# A minibinder against Hyphomicrobiales acylphosphatase

A tryptophan on a strand marks this site on the target, an acylphosphatase from Hyphomicrobiales. Beside it lie a short loop and a helix bearing both hydrophobic and acidic side chains. All structures and binding effects described here were predicted by computation, and none was measured.

Target sequence: MAQASNAREQMILRGEFSAGSFVPWIEAYAHKLGLTGIIQKADSGRIELQLEGPPELVDAMEVGCLLGPIDIWVETIERTPDTEPPQHRV

Starting binder, 88 residues: MIEKLIERLKSKGFNVYVIEKRAKGKPPRKGLIIEKEGYPPFALIKNNKQISKEKQLRALKAYARLVGLPDFEELLDLFDKIEYLDNQ

This is the structural model for those sequences.
């Protein structure tokens, strides 16, 4: 079975969030799509995350985040292809 | 009509519905939610400057493969026309 090539991207969400409720939603959504996601920063107006997985599912993640849960308004999403090495080697 | 497609998809185990989100001082954001038990919901968003139709098509195809969604081409076509059909 062929494996899809993975994309690694940083995604920056800006909007009107309560940081505690949107972060768990983001993590659950990414997980169910089969993506690896790392929240790098989060507050009530900005979330920075790194996503890795099939590029078309990263696209699905972006669309899902833009709509988001009912109590969240995402104003903009910025995507940056990320060529940085893994966060650390232990 | 989007209603006919929704009924067909419901018969196949999918819940599909139109949603409208609002925020103060913003135009309403219309979307189409696609759900199947045990899978994440998927969203298509109408007339959004940040999400191209091409990106949404790629995302929809990947989601459809993941969850076994039939008729996704028809769904995308109807989604394209929602604004055209809703503005009375």

Each design was made from the template, meaning the best binder up to that point. Edits always refer to binder residues.

## The strands facing target L67 and W73

The first design, K21I, was predicted to destabilize the complex. From the binder's first strand, K21 had hydrogen-bonded to the backbone of target L67, P69 and I72 while lying against L67, I70 and W73. Isoleucine only grazed target L67, and binder I19 and R29 lost contacts too. The target loop probably favors a long side chain ending in a hydrogen-bond donor.

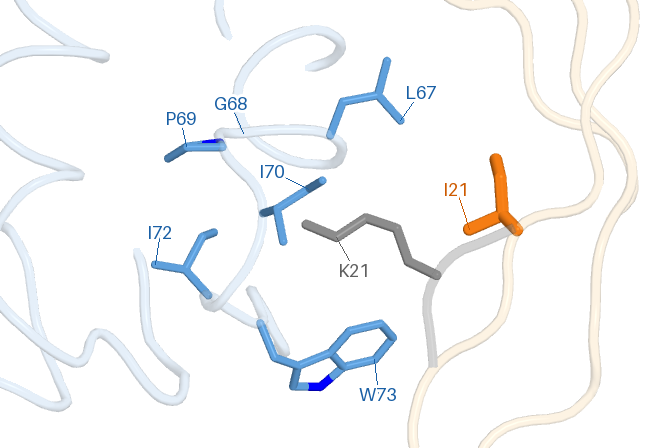
K21I, with the old side chain in gray, the new one in orange, and target residues including L67, P69, I72 and W73 in blue. These views use one predicted model apiece and draw its polar contacts as dashes; the text goes by what most predictions agree on, which may be fewer bonds.

R29Y with K55E was also predicted to be destabilizing. On the binder's second strand, tyrosine kept contact with target W73 but lost arginine's hydrogen bonds to the backbone of target L66 and V74. In the second helix, K55E replaced a salt bridge to target E62 with a negative charge near both D59 and E62. Either change could account for the result.

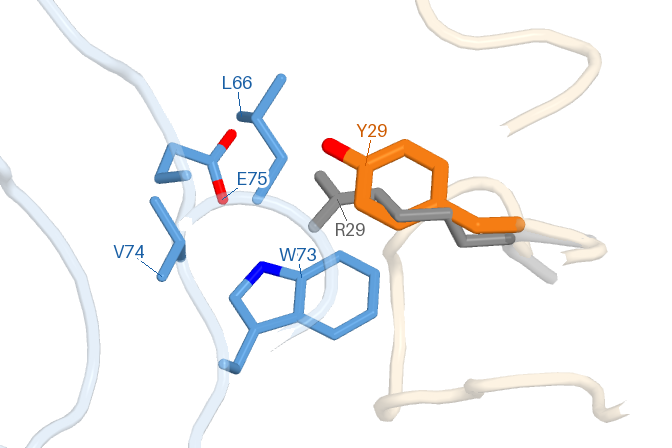
R29Y beside target L66, W73, V74 and E75.

## The loops and the target's helical face

Combining I19V and P40A left predicted stability about the same, and neither was kept. Valine on the first strand still reached target L67, while alanine in the loop still met target Y29, K32 and L33. The smaller side chains apparently sufficed.

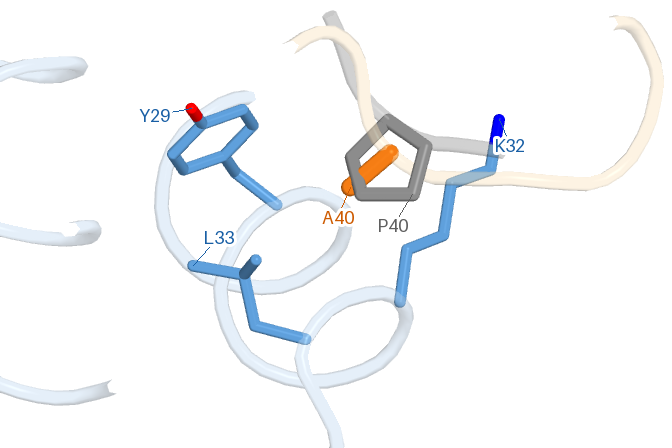
P40A beside target Y29, K32 and L33.

Q50K with Q56Y likewise made little predicted difference, so the template stood. The loop lysine preserved glutamine's hydrogen bond to the backbone of target E75 and leaned on target L66 instead of T76. Tyrosine in the second helix made fuller contact with target V63, but binder I45 lost its own contact there, perhaps offsetting the gain.

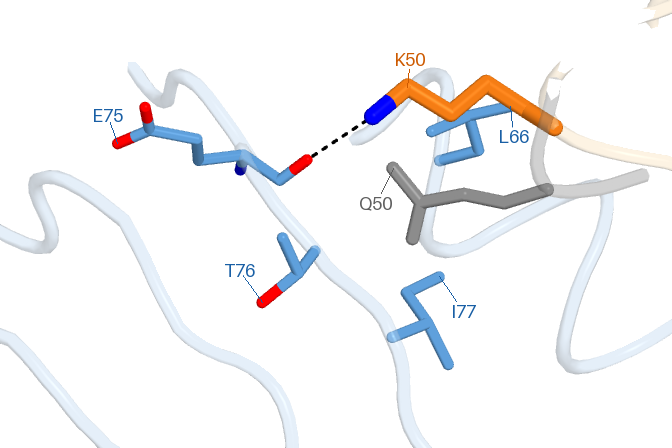
Q50K with target L66, E75, T76 and I77.

N48D was predicted to be roughly neutral and was not adopted. Both side chains merely brushed target L66, suggesting that this loop position was peripheral enough to tolerate a charge.

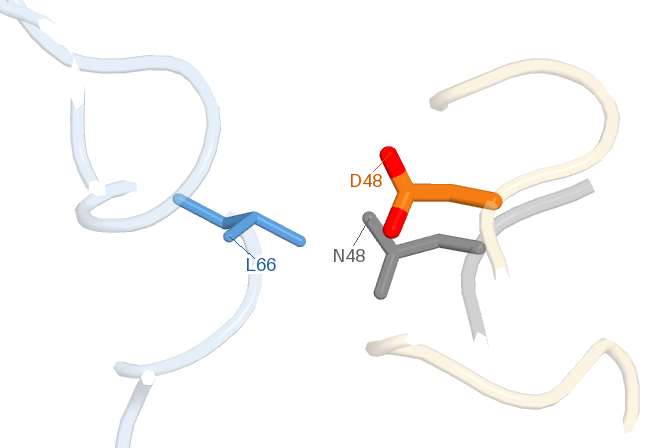
N48D near target L66.

I51V with Y63W was predicted to stabilize the complex, and this design became the template. The loop valine retained isoleucine's contacts with target E62, V63 and L66. Tryptophan in the second helix, like tyrosine, hardly reached target L57, although the binder's own L66 now settled against that residue. A small shift in fit may have helped, but neither edit was tested alone.

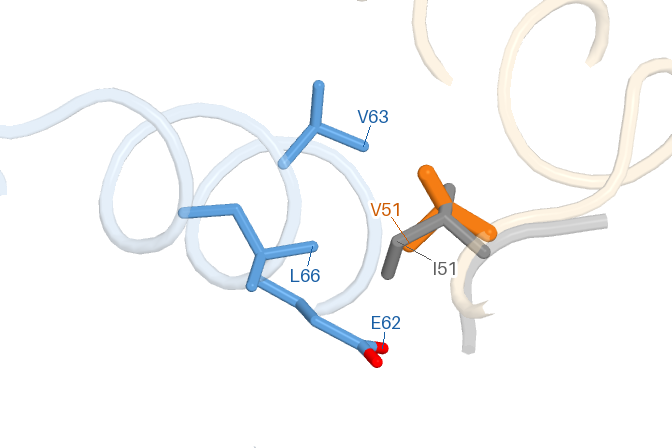
I51V against target E62, V63 and L66.

F42I was predicted to stabilize the complex further and was carried forward. On the third strand, phenylalanine had rested on target A60, whereas isoleucine only skimmed Y29 and A60. Binder P41 gained contact with target L33 but lost its backbone hydrogen bond to Y29, and binder P40 parted from target K32. These changes do not readily explain the gain.

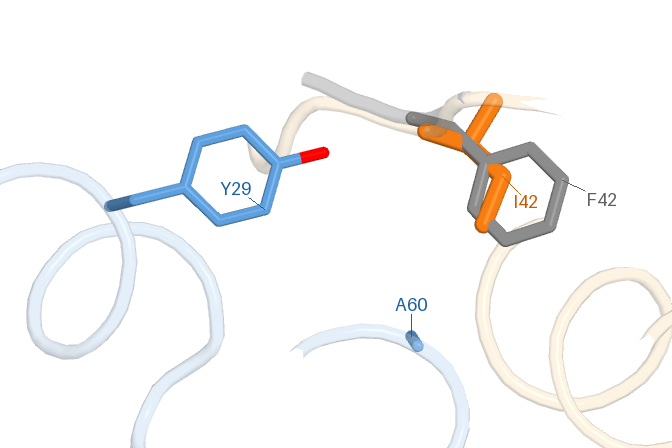
F42I near target Y29 and A60.

## Around target L66

Pairing I2L with R29K was predicted to destabilize the complex. Position 2, in the binder's first helix, had no consistent target contact before or after. Lysine kept the hydrogen bonds to the backbone of target L66 and V74 and the contact with W73, but lost arginine's packing against L66 and L67. Arginine's broad, flat tip may fill this space better, though I2L could have contributed.

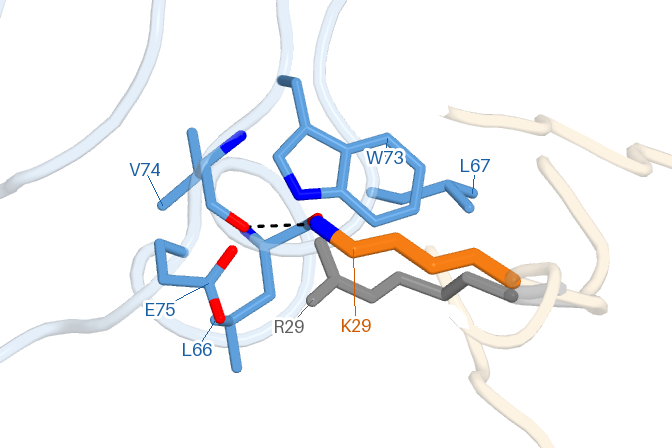
R29K among target L66, L67, W73 and V74.

For Q50E, the prediction was a less stable complex. In the current template, binder Q50 hydrogen-bonded to target E62 and the backbone of I77, and lay against target L66 and I77. Glutamate kept only the L66 contact. It lacks the amide's hydrogen-bond donor and brings negative charge toward an acidic residue, both plausible costs.

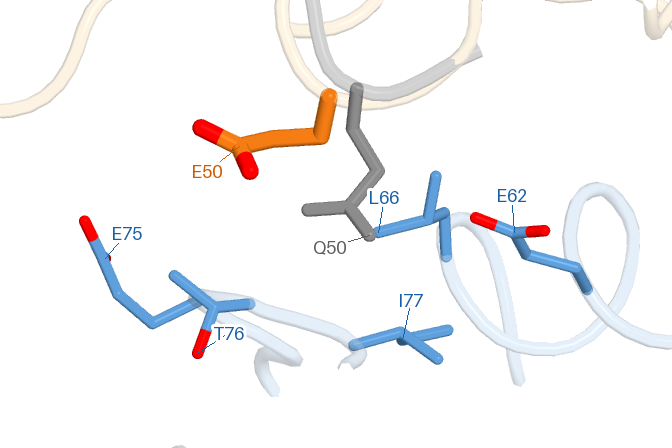
Q50E with target E62, L66 and I77.

R29Y with G31Y was predicted to destabilize the complex severely. Tyrosine at position 29 again lost both hydrogen bonds to the target backbone and held only target W73. The second tyrosine, on the same strand, added bulk but scarcely met target L66 and W73. Binder I19 and K26 also lost packing, and gains at binder P40 and P41 evidently did not compensate.

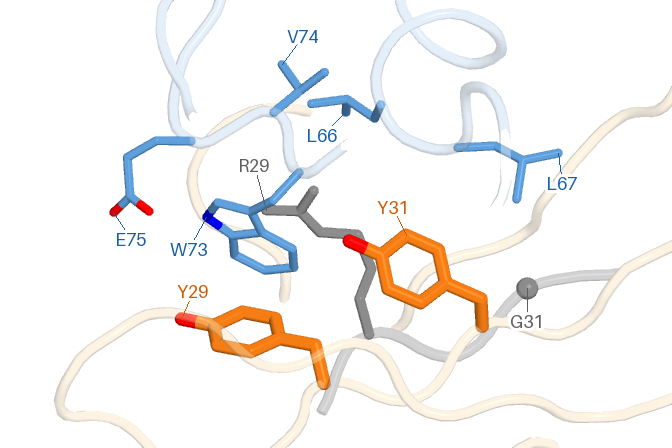
R29Y and G31Y beside target L66, L67, W73 and V74.

Q50M lowered the predicted stability of the complex. Methionine lay against target L66, E75 and T76 but formed neither of glutamine's hydrogen bonds. Together with the glutamate result and the earlier tolerance of lysine in a paired design, this suggests that the position benefits from a donor.

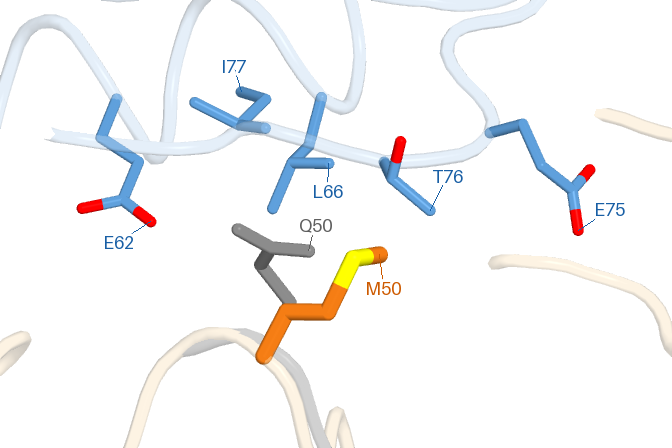
Q50M with target E62, L66, E75, T76 and I77.

## Target V63, L67 and the supporting binder fold

L44A was predicted to be destabilizing. Neither side chain at this third-strand position made much contact with target V63, but binder R29 lost its packing against target L66. The leucine may support the interface indirectly through the binder's fold.

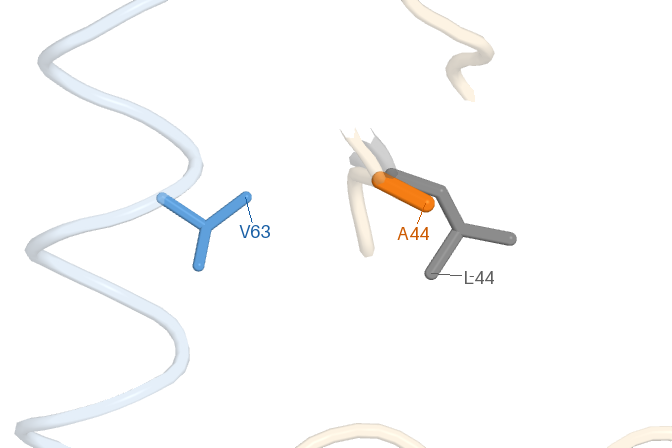
L44A near target V63.

V51F with Q56H brought a large predicted destabilization. Phenylalanine stayed against target E62 and V63 but lost L66, while histidine retained glutamine's contact with V63. Binder I45 came away from target V63, and contacts around binder P41 rearranged. The phenyl ring may be too bulky here, although the two edits cannot be separated.

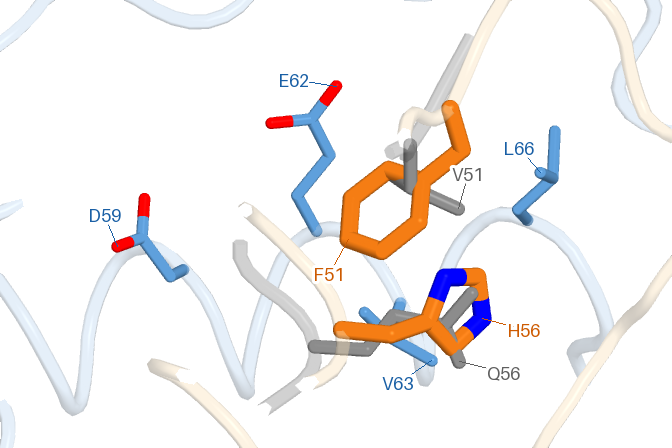
V51F and Q56H facing target D59, E62, V63 and L66.

The design combining I19V and R29K was predicted to destabilize the complex. Valine still touched target L67, and lysine again kept the hydrogen bonds while losing packing on target L66 and L67. Seeing the same loss with two different partner edits points toward R29K as the cause.

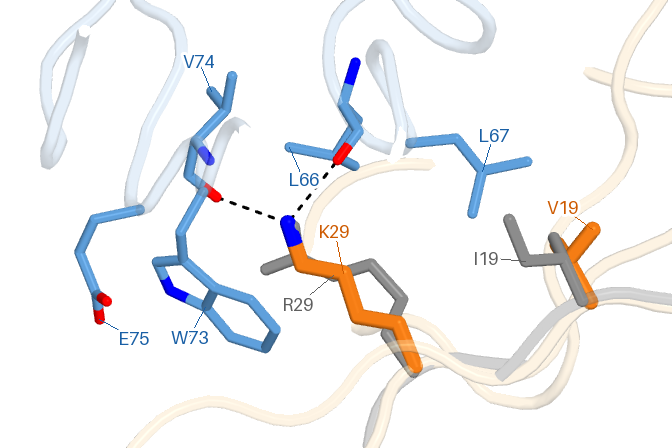
R29K and I19V with target L66, L67, W73 and V74.

L78F also gave a less stable predicted complex. This position in the binder's third helix had no lasting target contact with either residue, and the only interface change was an added contact between binder Q50 and target T76. The contacts leave the result unexplained.

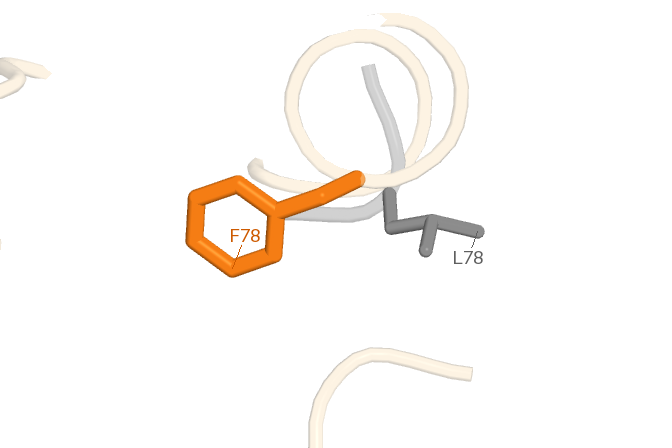
L78F, with no target residue close enough to draw.

Q56F was predicted to destabilize the complex sharply. Phenylalanine still met target V63, but binder R29 lost packing on target L66, and binder P41 on target K32 and L33, while a few other contacts formed nearby. Bulk alone is a poor explanation, since tyrosine had been tolerated alongside Q50K on an earlier template. The loss of a polar group may have mattered.

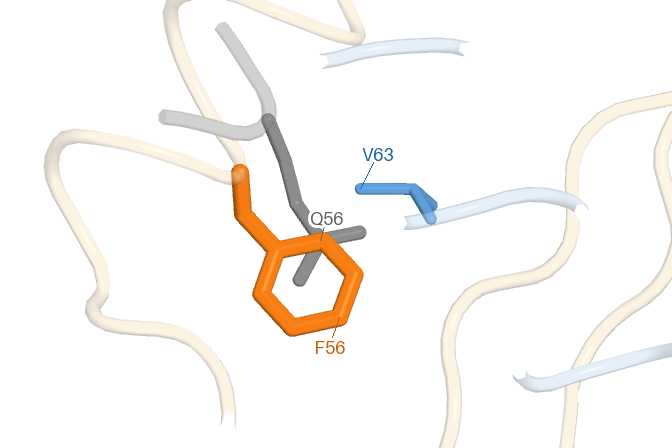
Q56F beside target V63.

I45P with V51I was predicted to be strongly destabilizing. On the third strand, binder I45 had spanned target V63, L66 and L67, whereas proline missed L66. Binder I19 and I33 also lost target L67, and binder R29 lost packing on target L66. V51I restored the starting residue with unchanged contacts, so proline, which lacks the backbone NH used in strand pairing, is the likelier cause.

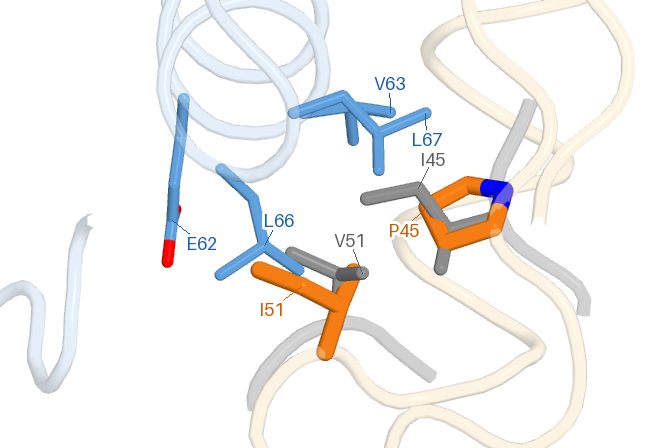
V51I and I45P against target E62, V63, L66 and L67.

## The whole interface

The best design carried F42I, I51V and Y63W, and its complex was predicted to be far more stable than the starting one. Its interface was modelled with confidence.

Final sequence: MIEKLIERLKSKGFNVYVIEKRAKGKPPRKGLIIEKEGYPPIALIKNNKQVSKEKQLRALKAWARLVGLPDFEELLDLFDKIEYLDNQ

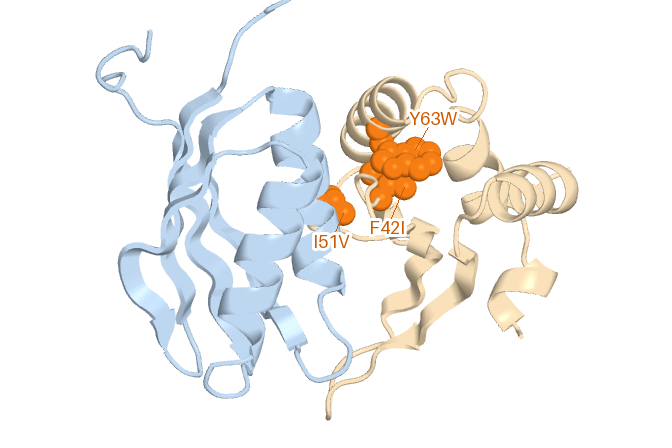
The final complex, with the target in pale blue, the binder in pale orange, and the side chains from F42I, I51V and Y63W as orange spheres.

The predictions favor a binder that covers target V63, L66 and L67 with aliphatic side chains, here I19, I33, I45 and V51. Around that patch they favor hydrogen-bond donors that reach the target backbone: lysine at binder position 21, arginine at 29 and glutamine at 50. Binder K26, K55 and R58 supplied modelled salt bridges to target E75, E62 and D59, respectively. Isoleucine was preferred to phenylalanine at binder position 42, while V51 and W63 were favored as a pair.

The predictions argue against acidic residues facing target D59 and E62, and against removing the donors. They also disfavor phenylalanine at binder positions 56 and 78, and alanine at 44. On the evidence of paired edits, tyrosine at binder position 29 or 31, phenylalanine at 51 and proline at 45 are also best avoided.